Target, the bacterial glycine cleavage system H protein: MNELIYKGCKIPSELYYDIENQVWYKLEPDGTVRVGATDIGQTRAGRMVNVRIKPPGKHVPKGKPIASLESGKWTGPIPAVIEGQVVERNEALFDTPDLINDDPYGKGWIARLKPTNLEMDLKDLVTGEEAIRRMKEYIDREGVECKSS

Starting design, a 66-residue minibinder: DDEDDEAAEDPAVAEEIEELAEYYLENKVLRNFDGTLQTKEELKKYFTQLAEMGFEKTLEAYRAAQ

This is the structural model for those sequences.
């Protein structure tokens, strides 16, 4: 019910996704959104060694980085599709960045935002059955196999 | 808040970004998802994004952190 596992990759059905960048968003009851890297994204990137996250109070325009990630073999941003102000960041990642790899949808969360244009920005994301379909296509096209969680 | 953009436009910051990208090329093996090595320009983009986030560091600090 809550997630599909496809070729070892976990794909929760209730999240909103930026497929291109492999970023997930979770709508919280208080109107904020939680952001992280997908199981697919963490698999492709490798084990994280460094994470930088924009501090609470800062505004992140659409397209600008919420965070920057570094693994032993890759660097890249977590760009904002949902524009907003950072209200919390996961400071555990400063000491234990590979929580992103070990628990991408739970303890590996990266930031929480207060959106400024949520309804509009959600139109640029996918969720539900469409997200599952597009994630399977991505996994097959890119040849991704995740470790079983 | 656009302090990030101002940092990226400073010529001294731009030179530091260039040097950091060269340092990473010489000292790390970083790849894109398609298996190709990340280029100097991609690494410069990475460090530019760090500067835009307010996480600007000298080359010495990055070497010490590695």
């Amino acid at each position: 019910m809550n997630e599909l596992i496809y070729k070892g990759c976990k794909i929760p059905s209730e999240l909103y996704y930026d497929i291109e960048n492999q970023v997930w968003y979770k709508l919280e009851p208080d109107g904020t959104v939680r952001v992280g890297a997908t199981d697919i994204g963490q698999t492709r990137a490798g084990r994280m060694v460094n994470v930088r996250i924009k501090p609470p109070g800062k505004h992140v325009p659409k397209g600008k980085p919420i965070a920057s990630l570094e693994s032993g073999k890759w660097t890249g941003p977590i760009p904002a599709v949902i524009e907003g102000q950072v209200v919390e960041r996961n400071e555990a990642l400063f000491d234990t960045p590979d929580l992103i790899n070990d628990d991408p949808y739970g303890k590996g969360w990266i930031a929480r935002l207060k959106p400024t244009n949520l309804e509009m920005d959600l139109k640029d994301l996918v969720t539900g059955e469409e997200a599952i379909r597009r994630m399977k296509e991505y996994i097959d096209r890119e040849g991704v196999e995740c470790k079983s969680s | 808040d656009d302090e990030d953009d101002e940092a990226a436009e400073d010529p001294a910051v731009a030179e530091e970004i260039e040097e950091l990208a060269e340092y990473y090329l010489e000292n790390k093996v970083l790849r894109n998802f398609d298996g190709t090595l990340q280029t100097k320009e991609e690494l410069k983009k990475y460090f530019t994004q760090l500067a835009e986030m307010g996480f600007e560091k000298t080359l010495e600090a990055y070497r010490a952190a590695q």

The site lay mostly on the target's strands, where small residues (A67, S68, T75, G76) mixed with hydrophobic ones (I53, L69, W74) and the charged R52 and E70. Loops contributed K54, P65 and K73, and a helix added R44 and A45. All structures and outcomes here were computed, with binding judged from the modelled interface and never tested by experiment. The starting binder, the first working design, could not be placed reliably on the target.

The first trial changed L to D at position 30 and R to L at position 31, and scored below the start. This binder loop traded a positive charge for a negative one, but neither version had a dependable pose from which to read contacts.

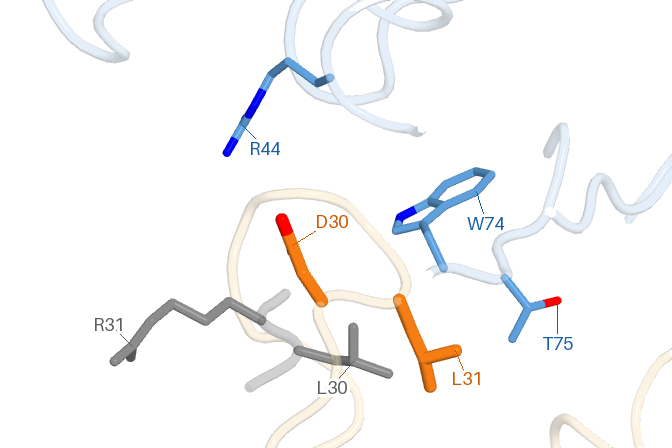
The mutations at binder positions 30 and 31 near target R44, W74 and T75, with the old binder overlaid on the new pose, old side chains gray, new ones orange and target residues blue. The close-ups each come from a single predicted structure, whose polar contacts are dashed; the text follows the consensus of the predictions, so the two can differ.

K to T at position 28, with D to T at position 34, gave a poorer predicted binder. Two charged loop residues became small and neutral, and the binder's placement stayed uncertain.

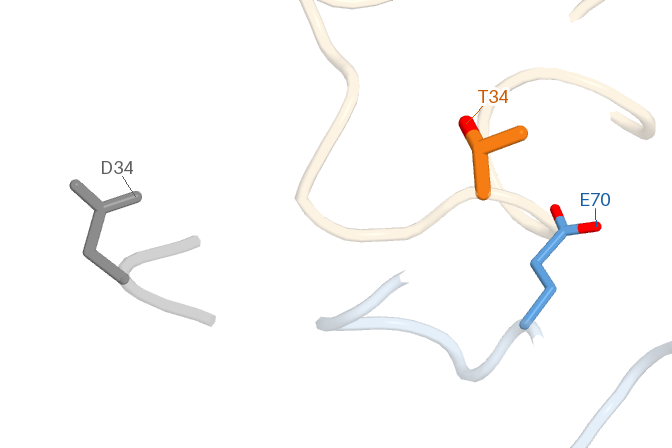
Overlay of D to T at position 34, with target E70.

Next came Q to S at position 38 and M to I at position 53, together predicted to be deleterious. One shortened a loop side chain and the other put a branched residue in the third helix, without settling the pose.

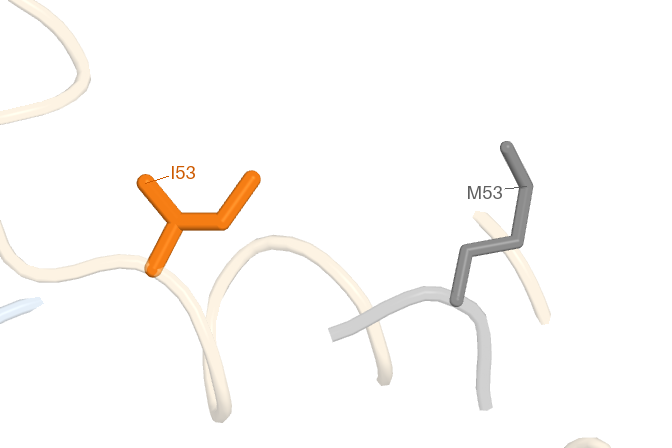
Overlay of M to I at position 53, with no target residue near enough to draw.

E to Q at position 3 plus F to Y at position 33 was computed to be unfavorable. The first helix lost a charge and a loop ring gained a hydroxyl, but there were no trustworthy contacts to interpret.

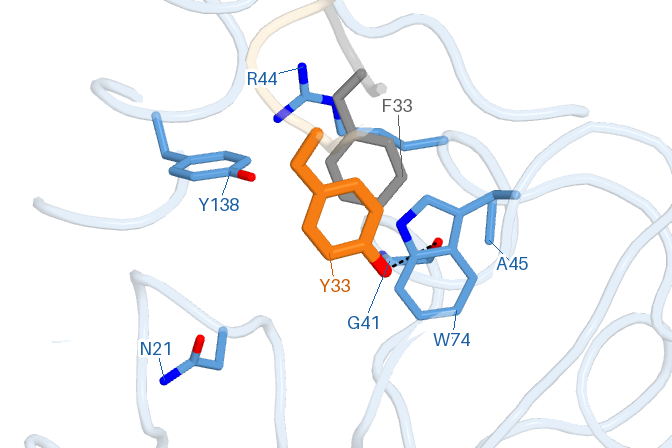
F to Y at position 33, with target R44, A45, W74 and Y138.

The fifth trial paired Y to F at position 46 with Q to F at position 49, and scored below the working design. The binder's third helix became more hydrophobic, yet no defined interface emerged.

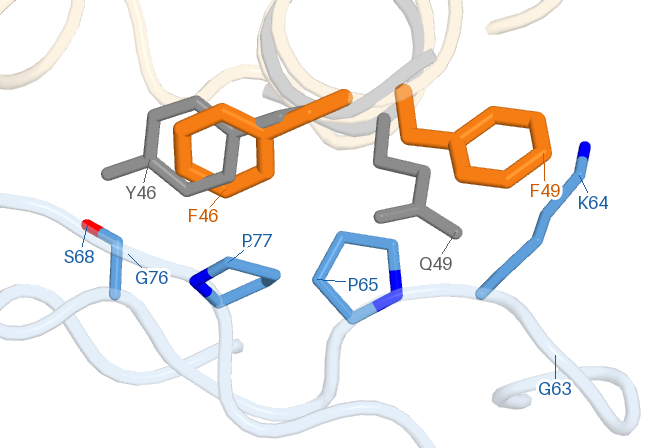
Overlay of the mutations to F at positions 46 and 49, with target P65, S68, G76 and P77.

V to W at position 29 and Y to W at position 62 made a poorer predicted binder. Larger rings in the loop and the fourth helix left the docking unresolved.

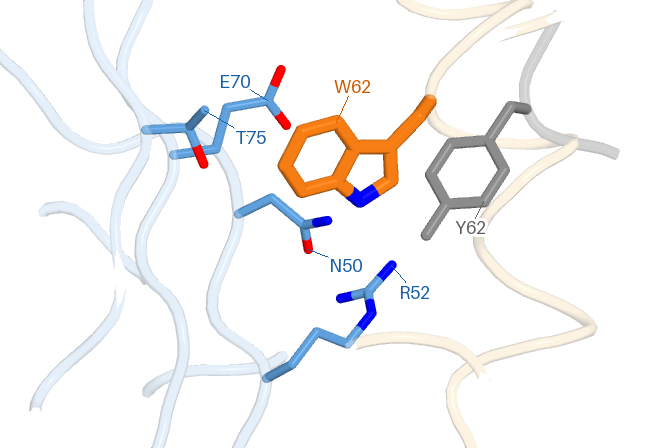
Y to W at position 62, with target N50, R52, E70 and T75.

Changing Y to N at position 24 and E to T at position 52 was predicted to be deleterious. The second helix gave up a ring and the third a charge, again with no reliable complex to explain the result.

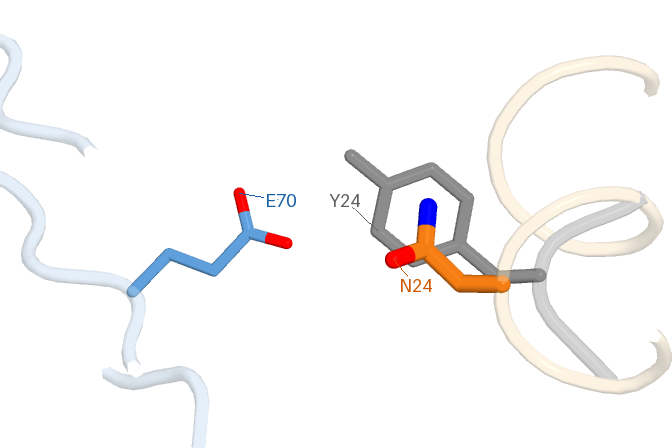
Y to N at position 24, with target E70.

With F to K at position 33 and F to S at position 55, the binder scored below the start. Polar residues replaced aromatics in the loop and fourth helix, possibly removing useful packing surface, though the pose was too uncertain to tell.

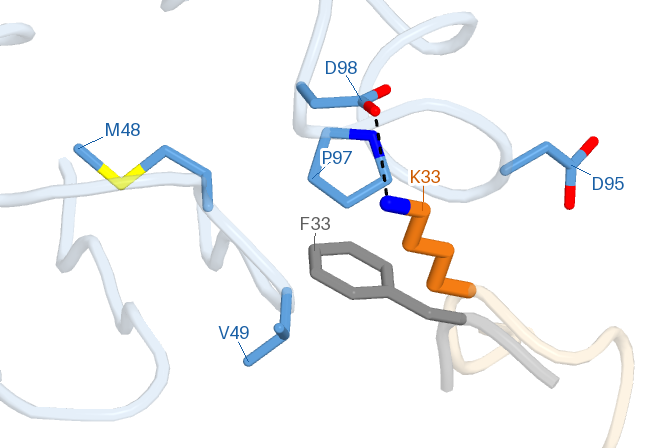
Overlay of F to K at position 33, with target M48, V49, D95 and D98.

The ninth trial, D to E at position 34 and E to W at position 52, was computed to be unfavorable. A longer acid in the loop and a bulky ring on the third helix did not anchor the binder.

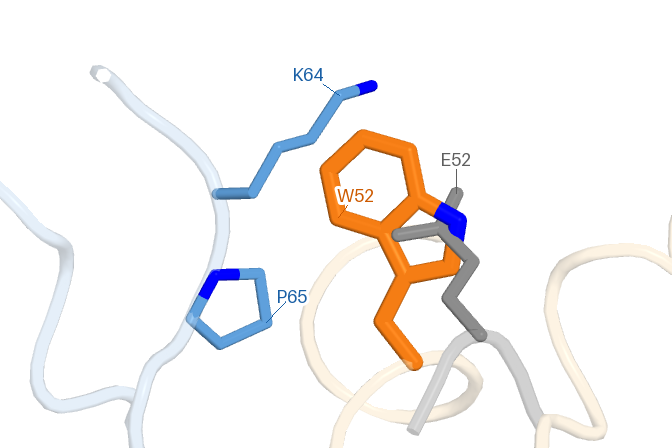
E to W at position 52, with target K64 and P65.

Q to L at position 38, combined with Y to F at position 46, produced a poorer predicted binder. Both mutations removed hydrogen-bonding groups, and the binding mode remained undefined.

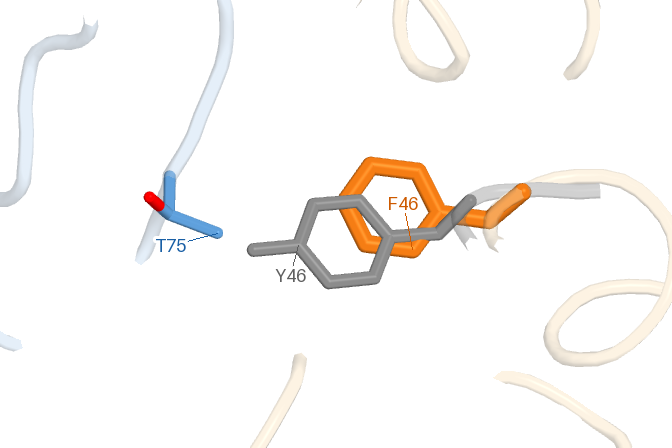
Overlay of Y to F at position 46, with target T75.

K to L at position 28 and F to L at position 33 scored below the working design, still the original sequence. Leucines in place of a charge and a ring in the loop brought no credible pose.

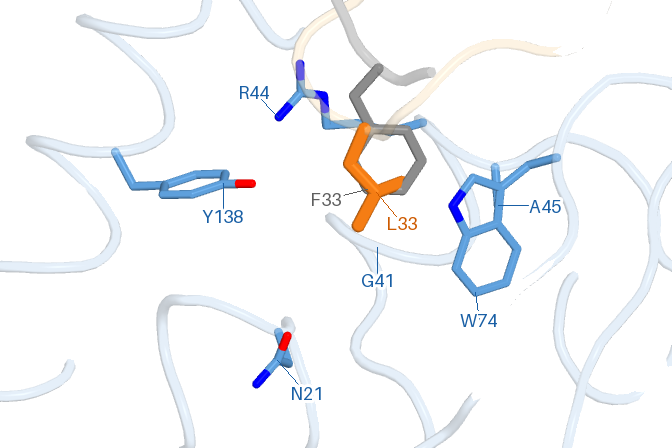
F to L at position 33, with target R44, A45, W74 and Y138.

The twelfth trial joined Y to F at position 46 with E to A at position 60, and scored far above the start. Both mutations were carried forward. The binder now had a defined pose, with its F46 resting against target S68, L69 and T75, while A60, on the fourth helix, made no lasting target contact.

Plausibly this patch accepted a plain ring more readily than tyrosine, whose hydroxyl is costly to bury without a partner. However, F46 had twice appeared in poorer variants. Either the accompanying mutations of binder Q49 and Q38 had masked its benefit, or A60 mattered too, perhaps by stabilizing its helix.

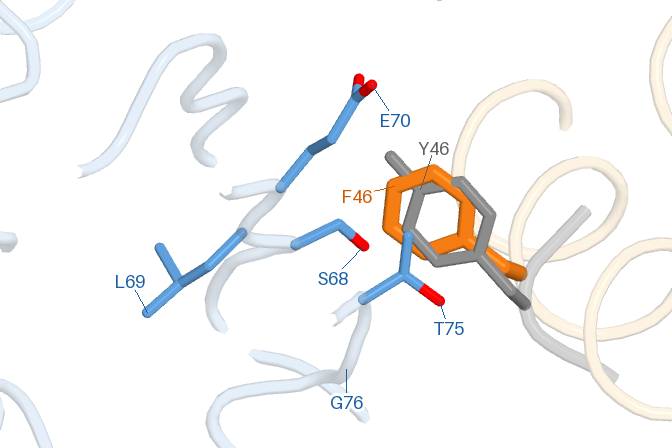
Y to F at position 46, with target S68, L69, E70, T75 and G76.

L to V at position 30 and F to Y at position 46 were together predicted to be strongly deleterious. Binder L30 had leaned on target K73 and W74, and F46 on S68, L69 and T75; afterwards the defined pose was gone. That fitted the idea of an unwelcome hydroxyl, although the shorter valine could also have been responsible.

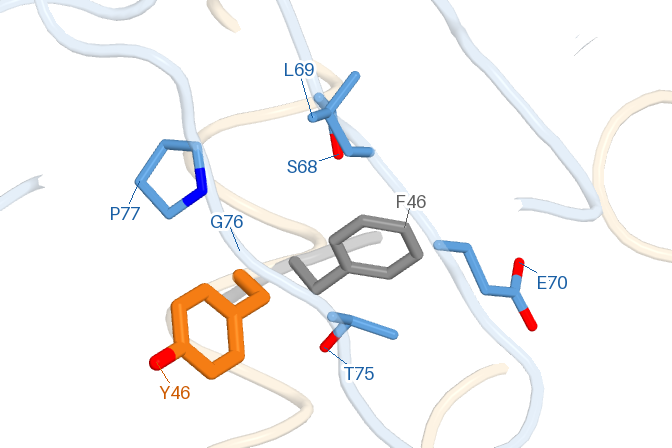
F to Y at position 46, with target S68, L69, T75 and G76.

A to Q at position 14, with T to E at position 58, gave a far better predicted binder, which became the working design. Position 14, on the second helix, held no steady target contact in either form. T58 had held none either, but E58 formed a salt bridge from the fourth helix to target R52. Binder F46 also gained packing against target G76, and binder F55 against target I53. The longer, negative side chain reaching the arginine was the likelier cause, though it was never tested alone.

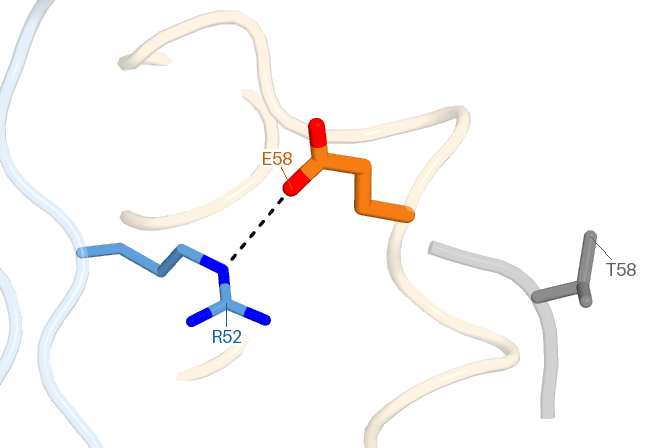
Overlay of T to E at position 58, with target R52.

The fifteenth trial, Q to F at position 49 and M to V at position 53, was computed to be highly unfavorable. Binder M53 had stretched across target I53, K54, P65, A67 and S68, whereas valine reached only K54. Binder Q49 had touched just P65, while the new ring spread over target R52, K54 and P65 through S68, taking much of the methionine's ground. The pose shifted, parting binder L30 from target W74, and binder F46 from target L69 and G76. Extra contacts at one position apparently could not repay the packing lost elsewhere.

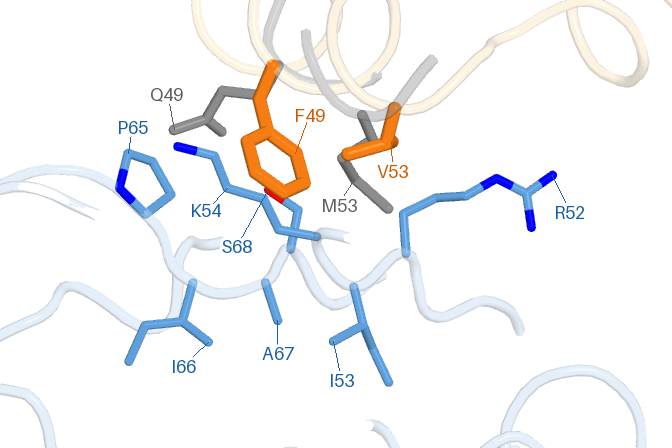
Overlay of Q to F at position 49 and M to V at position 53, with target R52 through K54 and P65 through S68.

E to G at position 19 and A to V at position 51 scored above the working design, and both were kept. Neither position, on the second and third helices respectively, engaged the target consistently before or after, so the contacts did not explain the gain.

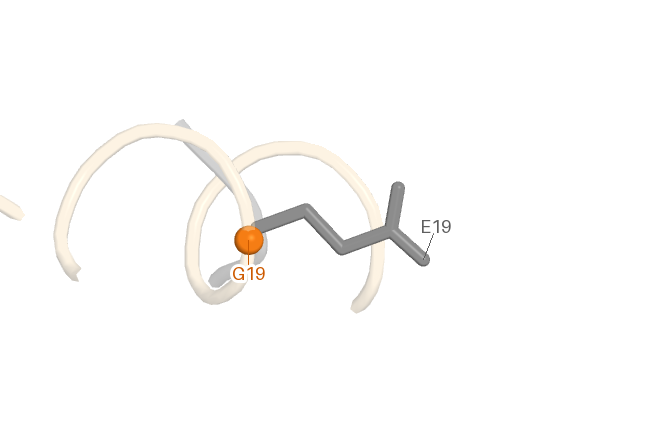
E to G at position 19, with no target residue close enough to show.

L to N at position 30, with N to F at position 32, yielded a far poorer predicted binder. Binder L30 had packed against target K73 and W74, while N32 only grazed W74, and the mutant could no longer be placed with confidence. Both replacements of L30 in a docked design had thus coincided with loss of the pose, suggesting that its nonpolar contact mattered, though each came with a second mutation.

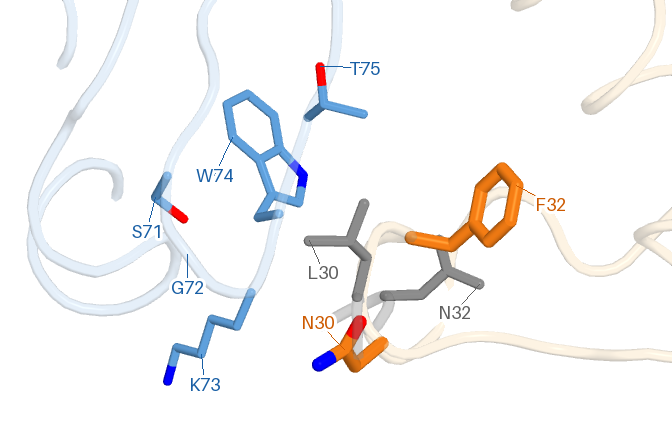
L to N at position 30 and N to F at position 32, with target S71 through T75.

The best design overall came from the sixteenth trial: DDEDDEAAEDPAVQEEIEGLAEYYLENKVLRNFDGTLQTKEELKKFFTQLVEMGFEKELAAYRAAQ

It carried Q14, G19, F46, V51, E58 and A60, scored far above the start, and had a confidently predicted interface.

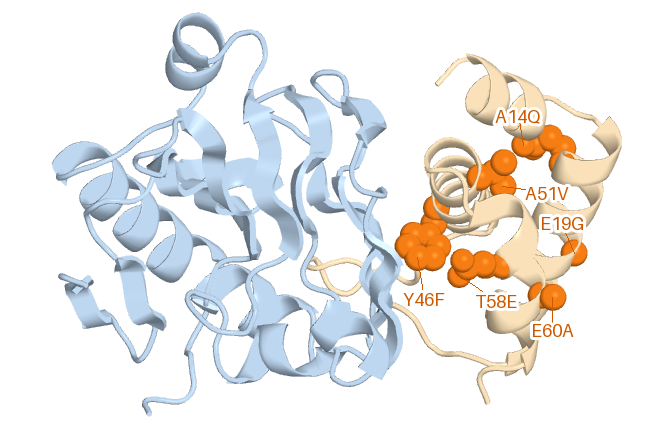
The final complex, with the target pale blue, the binder pale orange and side chains that differ from the start as orange spheres.

The predictions favored a binder that laid nonpolar side chains across the target's strands: phenylalanine at position 46 against target L69, T75 and G76, and a long, flexible methionine at 53 over target I53, P65 and A67. They also favored an acid at 58 paired with target R52, around which binder L50, F55 and Y62 packed. In the binder loop, L30 and F33 both met target W74, with F33 also reaching R44 and A45.

Polar contacts completed the modelled interface. Binder Y24 and K28 engaged target E70, binder Q38 hydrogen-bonded to target T75, the backbone of binder R31 paired with that of target K73, and binder D1 formed a salt bridge with target K58. Because mutations came in pairs, the preferences at single positions remained inferences. Within that limit, the predictions argued against tyrosine at 46, shorter or polar residues at 30, a bulky ring at 49 alongside a short branched residue at 53, and replacing F33 or the polar partners of target E70 and T75.